Engineer: How does a binder grip a patch of exposed nonpolar loops without stranding the polar and charged groups around it? That is the problem at this site on azurin, a bacterial copper protein.

The target sequence is: MRKFLLALSLSVLAMPLFAKDVTINGNDQMQFDVSEIKVKAGEEIKLTLNHTGKLPKNVMGHNVVVLALGTDSKAFAQAAQKAKDNDYIPAGSDAVIAHTKIIGGGESDTISFTIDKAGTYDFICSFPGHSFIMKGTIVVE

The starting binder is: SRERLRAAAEEFVRAIKNGDDEEEALEELFKEIVKEKDPDALQEAYETAMRYMKNPFHGEFFSLFAKRMIEYRRKQQQ

Predicted structure:
């Protein structure tokens, strides 16, 4: 009974290893090929960003920045464009759940993260000017 | 081409004058700008669009976007 209860407590602390593989392609036309991602709460998300273009990252750099629920994504993007020295991620921001690196043409980056609270979350490219077009949502249900 | 990009900028101006959604109009202009290789055509379209753009957040993003594209294309011609 006590040994079984301890094992049950450890099981409750262990996250199940469900992984949803998500691929987003960003191109030289300043576009993501995905605008909506649907996941389950608590599901591990393995997100890969591919840059399918040829332009260098200092001209057409892309990242994916996943924003906390209720974040003003336009205000975040304005702050982000001033954060060149931190890969266009504002330092000390509580608004970022996860983010990739800035990548250039032919490069890829993969991140893993989990979202436990149901809701609709924004994602953007925070490279200056890109969030105007390069944006989408993660619907957590 | 210069003619295609000039036409795209004029369509943006018509949309703004008609009271169309500026975000949607600017999005269509961005699609044409990324295809353009002539930095002088880009400069012309940038100046035309900025003259009529009403939303300062759109202006800021467009300015950063257009300046990087113009700079890159000018270097390609050197």
């Amino acid at each position: 009974m006590r040994k079984f209860l301890l094992a049950l407590s450890l099981s409750v602390l262990a996250m199940p290893l469900f992984a949803k593989d998500v691929t987003i392609n960003g191109n030289d036309q300043m576009q993501f090929d995905v605008s909506e991602i649907k996941v389950k709460a608590g599901e591990e998300i393995k997100l890969t960003l591919n840059h399918t273009g040829k332009l260098p990252k200092n001209v057409m750099g892309h990242n994916v920045v996943v924003l906390a629920l209720g974040t003003d994504s336009k205000a975040f993007a304005q702050a982000a464009q001033k954060a060149k020295d931190n890969d266009y991620i504002p330092a000390g921001s509580d608004a970022v759940i996860a983010h990739t690196k800035i990548i250039g043409g032919g490069e890829s980056d993969t991140i893993s993260f989990t979202i436990d609270k149901a809701g609709t979350y924004d994602f953007i490219c925070s490279f200056p000017g890109h969030s105007f077009i390069m944006k989408g949502t993660i619907v957590v249900e | 081409s210069r003619e295609r990009l000039r036409a795209a900028a004029e369509e943006f101006v018509r949309a703004i004058k008609n009271g169309d959604d500026e975000e949607e109009a600017l999005e269509e202009l961005f699609k044409e700008i990324v295809k353009e290789k002539d930095p002088d055509a880009l400069q012309e379209a940038y100046e035309t669009a900025m003259r009529y753009m009403k939303n300062p957040f759109h202006g800021e993003f467009f300015s950063l976007f257009a300046k990087r594209m113009i700079e890159y294309r000018r270097k390609q011609q050197q």

Analyst: The binder meets that surface with its second and fourth helices. Every structure and outcome here reflects a computed view of the interface, with nothing measured in a laboratory.

Engineer: Take the start as the working design. Its Phe30, on helix 2, touches target Met30, Phe132 and Ile133, while Leu64, on helix 4, touches target Gln81 and Pro128. What does Phe30Leu + Leu64Met do?

Analyst: Predicted affinity is about the same, so neither replacement is kept. Leu30 gives up Ile133 and Met64 gives up Gln81, which suggests those contacts are dispensable.

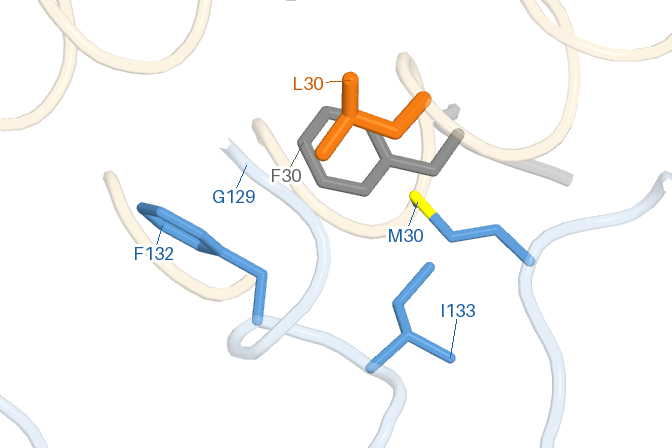
Phe30Leu beside target Met30, Phe132 and Ile133, with the old side chain gray, the new one orange and target residues blue. Only one of the repeated predictions is pictured each time, with dashes for its possible hydrogen bonds; some don't hold up in repeat predictions, and the text doesn't count them.

Engineer: Binder Met69, on helix 4, only grazes target Val59 and Met60. What about Met69Ala?

Analyst: Predicted binding is weaker, and the mutant cannot be placed reliably on azurin. Methionine may fill space that alanine leaves empty, though its light contacts hardly explain the loss.

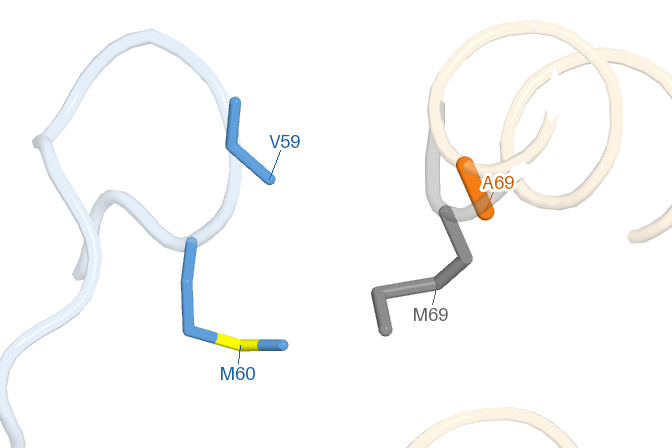
Met69Ala beside target Val59 and Met60.

Engineer: Binder Tyr72, further along helix 4, rests on target Leu55, Pro56 and Val59. How does Phe30Leu + Tyr72Phe fare?

Analyst: The pair is computed to be neutral and is set aside. Leu30 again loses target Ile133, while Phe72 keeps the tyrosine's partners, so the hydroxyl seems unnecessary on this nonpolar loop.

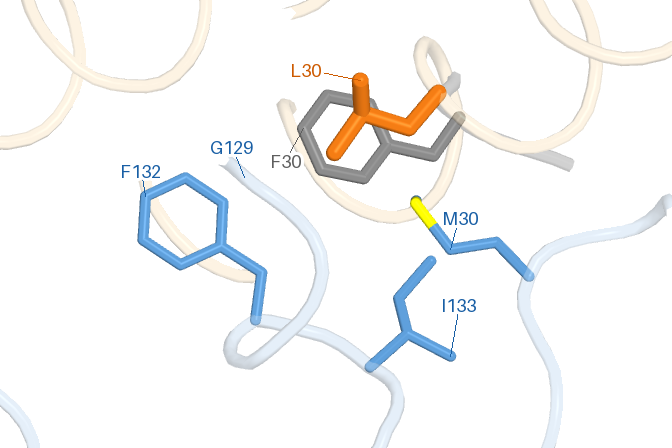
Phe30Leu near target Met30, Gly129, Phe132 and Ile133.

Engineer: On binder helix 2, Leu26 touches target Phe132 and Val34 touches target Gln29. What happens with Leu26Gln + Val34Phe?

Analyst: It is predicted to destabilize the complex, and no dependable arrangement emerges. A ring may crowd the Gln29 loop, or glutamine may suit Phe132 poorly, but the effects cannot be separated.

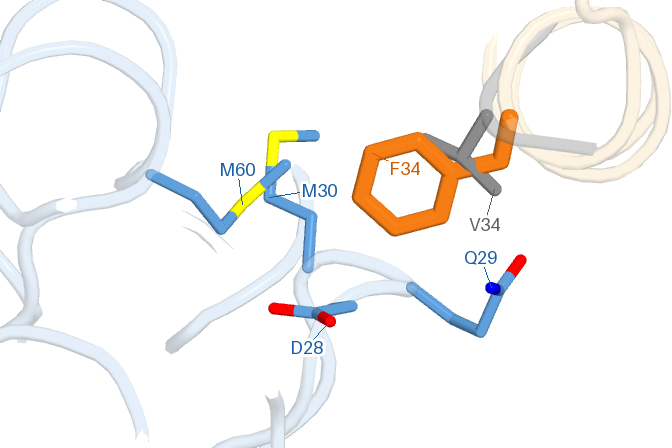
Val34Phe laid onto the working design's pose, near target Asp28, Gln29, Met30 and Met60.

Engineer: Binder Leu26 and Phe30 both lean on target Phe132. And Leu26Asn + Phe30Val?

Analyst: Predicted binding hardly moves, so the working design stands. Asn26 still touches Phe132, and Val30 settles against target Gln29 and Met30. Binder Glu23 loses its hold on target Lys74 and Phe132, so this region appears to tolerate some rearrangement.

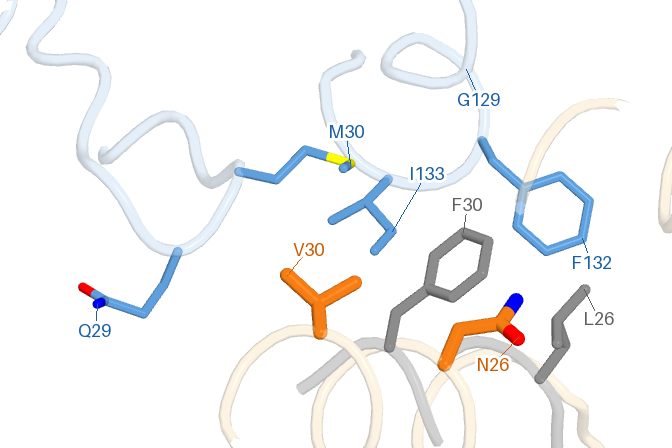
Leu26Asn + Phe30Val near target Gln29, Met30, Phe132 and Ile133.

Engineer: Binder Phe61, on helix 4, lies between Ala77, Gln78 and Gln81 of a target helix and Gly129 and Phe132 of a target loop. What does Phe61Tyr give?

Analyst: Essentially unchanged predicted affinity, and it is not kept. Tyrosine retains those contacts and adds hydrogen bonds to the backbone of Ala77 and Gln78, perhaps only repaying the cost of taking its hydroxyl out of water.

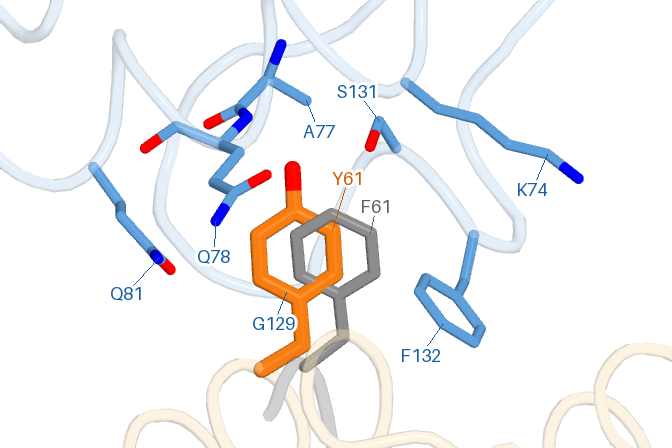
Phe61Tyr among target Ala77, Gln78, Gln81, Gly129 and Phe132.

Engineer: Binder Glu23, on helix 2, forms salt bridges with target Lys74 and Lys135 and touches Phe132. What if Glu23Arg reverses the charge?

Analyst: Predicted binding is about as strong as before, so glutamate stays. Arg23 touches Phe132 and hydrogen-bonds to its backbone, which may offset the lost bridges and the nearby positive charge of Lys135.

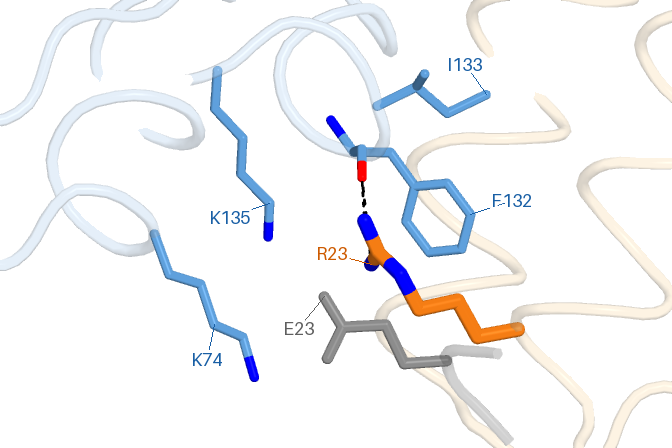
Glu23Arg near target Lys74, Phe132, Ile133 and Lys135.

Engineer: Binder Phe57, on helix 4, touches target Gln78, and Phe30 still covers target Met30, Phe132 and Ile133. What about Phe30Ser + Phe57Tyr?

Analyst: Predicted affinity is far lower, and the mutant's position on azurin is uncertain. A small polar serine plausibly leaves the nonpolar patch uncovered, although the tyrosine could share the blame.

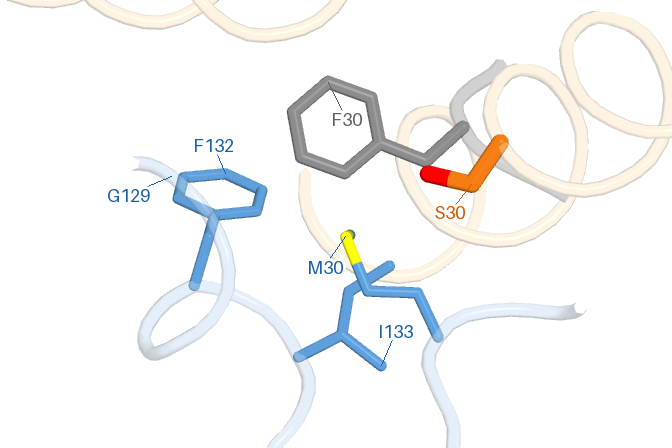
Phe30Ser laid onto the working design's pose, near target Met30, Phe132 and Ile133.

Engineer: Glu23Val + Phe57Ala changes the binder's partners for the target lysines and for Gln78. How does that compare?

Analyst: It is computed to make little difference and is not carried forward. Val23 touches target Phe132 without salt bridges, and Ala57 scarcely reaches Gln78. Neither the bridges nor that ring looks essential in this setting.

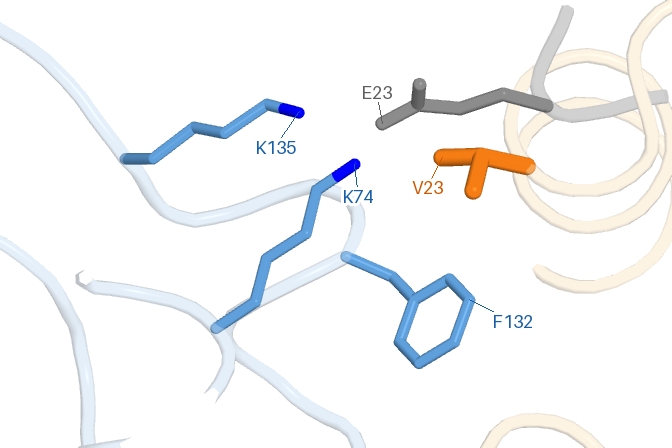
Glu23Val near target Lys74, Phe132 and Lys135.

Engineer: Binder Glu27, on helix 2, lies against target Ile133, and Phe61 spans the target helix and the Gly129 loop. What does Glu27Lys + Phe61Gln do?

Analyst: Predicted affinity is far higher, and this mutant becomes the working design. Lys27 still touches Ile133. Gln61 leaves the target helix, stays against Gly129 and Phe132, and hydrogen-bonds to target Ser131 and the Gly129 backbone. Binder Phe57 shifts from target Gln78 to Lys74 and Phe132. The amide probably satisfies polar loop groups that a phenyl ring cannot, but this pair alone does not divide the credit.

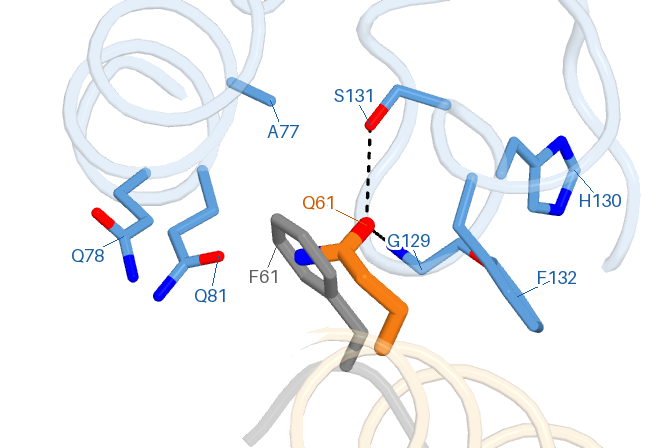
Phe61Gln among target Gln78, Gln81, Gly129, Ser131 and Phe132.

Engineer: From there, binder Lys27 touches target Ile133, and His58, on helix 4, touches target Phe132. And Lys27Leu + His58Trp?

Analyst: That is computed to be strongly unfavorable. Both new residues keep those partners, while binder Glu23 loses target Ile133 and binder Phe65 loses target Met60. The bulky tryptophan or the lost charge might matter, but the contacts do not explain so large a drop.

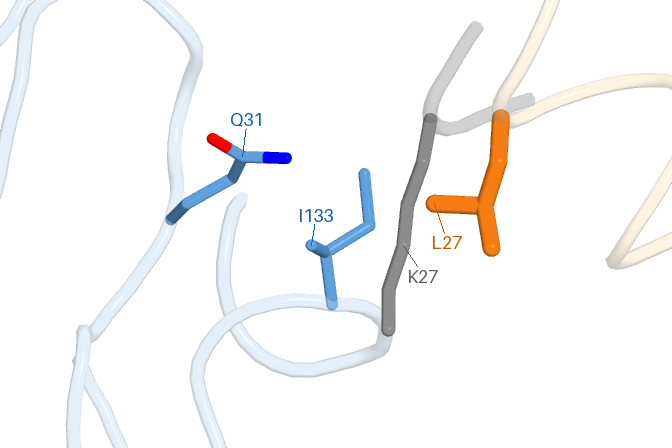
Lys27Leu beside target Gln31 and Ile133.

Engineer: Binder Arg2, on helix 1, has no lasting contact with azurin. What comes of Arg2Pro?

Analyst: Predicted affinity stays level, and arginine remains. Proline makes no steady contact either, and its usual disruption of helices is probably mild so near the chain's start.

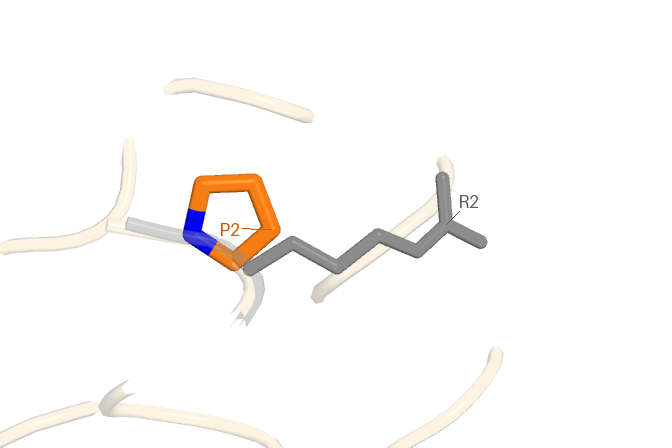
Arg2Pro, with no target residue close enough to draw.

Engineer: Binder Phe57 now rests on target Lys74 and Phe132, while Met69 brushes target Leu55, Val59 and Met60. What about Phe57Glu + Met69Leu?

Analyst: The mutant has weaker predicted binding. Glu57 gains a salt bridge with Lys74 but leaves Phe132, and Leu69 only skims Val59. Hydrogen bonds also vanish from binder Glu60 to target Gln78 and from binder Arg68 to the target Asn58 backbone. The new bridge apparently cannot cover these losses.

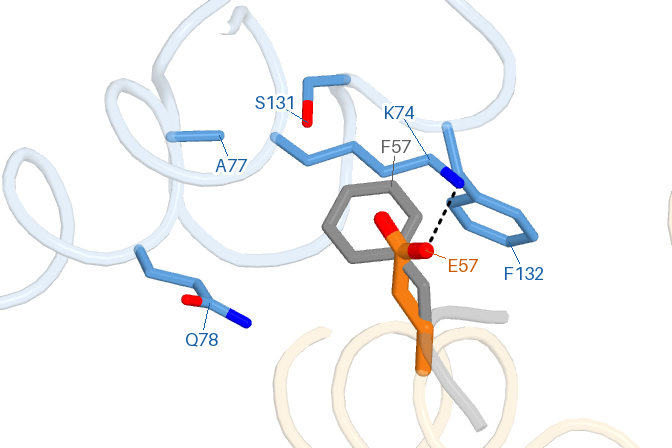
Phe57Glu near target Lys74, Gln78 and Phe132.

Engineer: Binder Gln61 hydrogen-bonds to target Gly129 and Ser131. What does Gln61Tyr do alone?

Analyst: It is predicted to destabilize the complex greatly. Tyr61 touches target Gly129 and Phe132 without those hydrogen bonds, and binder Glu23 loses its bridge to target Lys135. This isolates glutamine as important, probably because its amide fits the loop. Tyrosine's earlier tie with phenylalanine agrees with that reading.

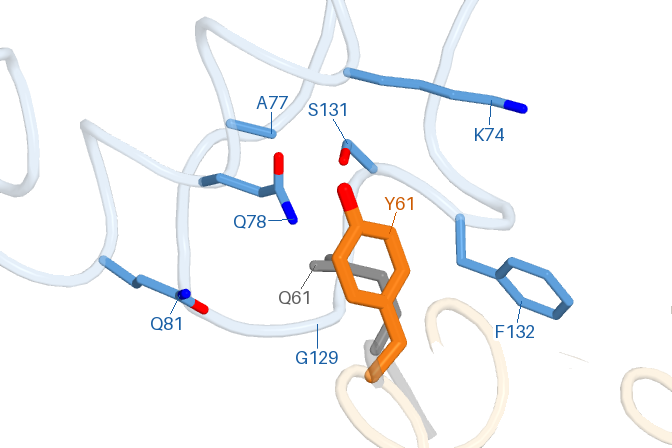
Gln61Tyr among target Gln78, Gly129, Ser131 and Phe132.

Engineer: Binder Lys31, on helix 2, lightly meets target Gln29 and Gln31, and Tyr72 covers target Leu55, Pro56 and Val59. How does Lys31Tyr + Tyr72Leu fare?

Analyst: Predicted binding is much weaker. Tyr31 lies against target Gln31, but Leu72 keeps only Val59. Since phenylalanine preserves the contacts there, a ring may be needed to span that loop, though Tyr31 could also contribute to the loss.

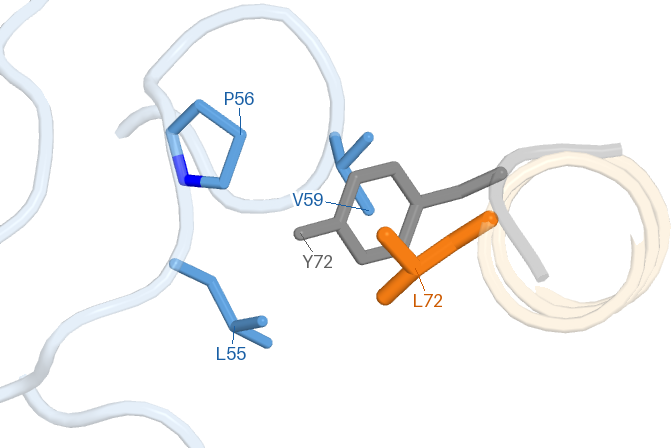
Tyr72Leu beside target Leu55, Pro56 and Val59.

Engineer: Met69Arg puts a charge where the binder's methionine skims target Leu55, Val59 and Met60. What follows?

Analyst: Lower predicted affinity. Arg69 makes only glancing contact with target Asp28, Leu55 and Met60, with no salt bridge. Taken with the alanine mutant, this suggests the position prefers nonpolar bulk.

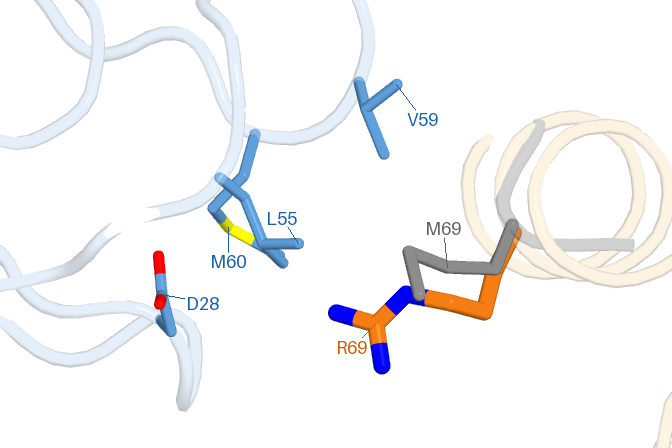
Met69Arg near target Asp28, Leu55, Val59 and Met60.

Engineer: Binder Glu23 now touches target Ile133 and pairs with Lys135, while Met69 sits loosely by target Val59. What about Glu23Arg + Met69Phe?

Analyst: The pair is computed to be favorable, and both replacements join the working design. Arg23 hydrogen-bonds to the backbone of target Phe132 and Ile133 despite the nearby Lys135, and Phe69 rests against Val59. Binder Gln61 loses its bond to target Gly129. The ring may supply that nonpolar bulk, but arginine's neutral result comes from a different background, so either could be responsible.

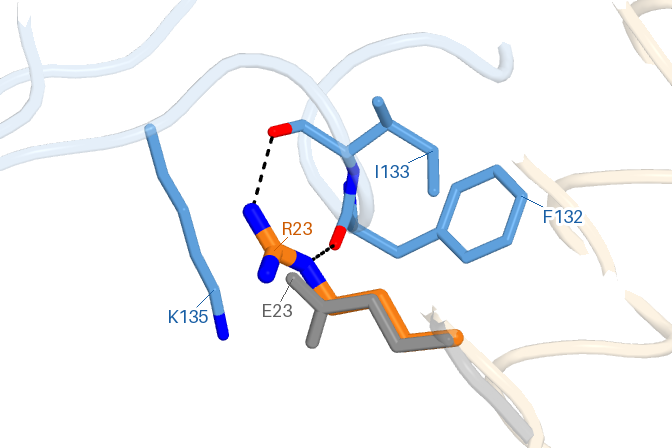
Glu23Arg beside target Phe132, Ile133 and Lys135.

Engineer: Binder Phe30 still touches target Met30, Phe132 and Ile133. What does Phe30Val do by itself?

Analyst: Predicted binding is stronger, and valine is kept. Val30 touches only target Met30, while binder Phe65 gains target Gly129. A smaller nonpolar residue may let the helices settle against the loop. The earlier neutral mutant with valine also carries Leu26Asn and lacks the later replacements, so the benefit may depend on context.

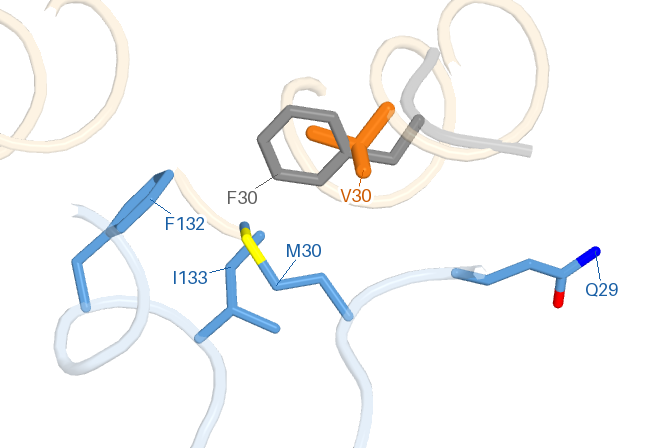
Phe30Val near target Gln29, Met30, Phe132 and Ile133.

Engineer: Which design ranks best overall?

Analyst: The one carrying Glu23Arg + Glu27Lys + Phe30Val + Phe61Gln + Met69Phe. Its predicted affinity is far higher than the start's, and its interface is modelled with confidence.

Its sequence is: SRERLRAAAEEFVRAIKNGDDEREALKELVKEIVKEKDPDALQEAYETAMRYMKNPFHGEQFSLFAKRFIEYRRKQQQ

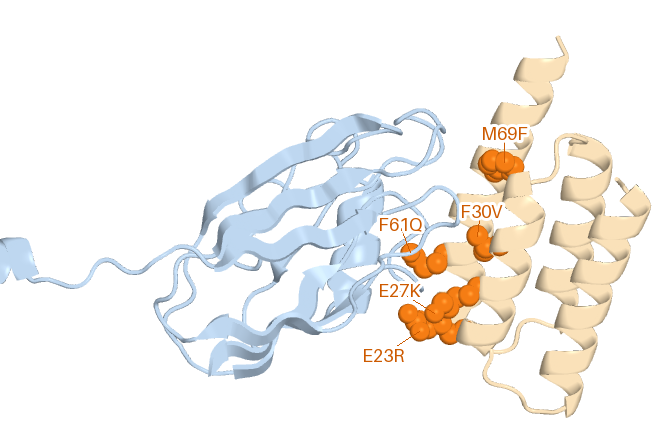
The whole final complex, with the target pale blue, the binder pale orange and side chains that differ from the start as orange spheres.

Engineer: So what does this target want from a binder?

Analyst: Most clearly, the predictions favor glutamine at binder position 61, hydrogen-bonding to the target loop around Ser131. Nearby, binder Leu26, Phe57 and His58 surround target Phe132, while binder Leu64 and Phe65 cover target Pro128, Gly129 and the methionines. The predictions also favor a compact nonpolar residue at binder position 30 and, on evidence partly from paired replacements, nonpolar bulk at 69 and an aromatic ring at 72. Position 23 is tolerant, with arginine able to reach the target backbone, and Lys27 is never tested alone.

They disfavor a return to a ring at 61, and alanine or arginine at 69. Serine at 30, leucine at 72 and tryptophan at 58 each appear in strongly unfavorable pairs and deserve caution. Salt bridges to the target's lysines seem to buy little predicted affinity compared with well-fitted nonpolar side chains and an amide matched to the loop.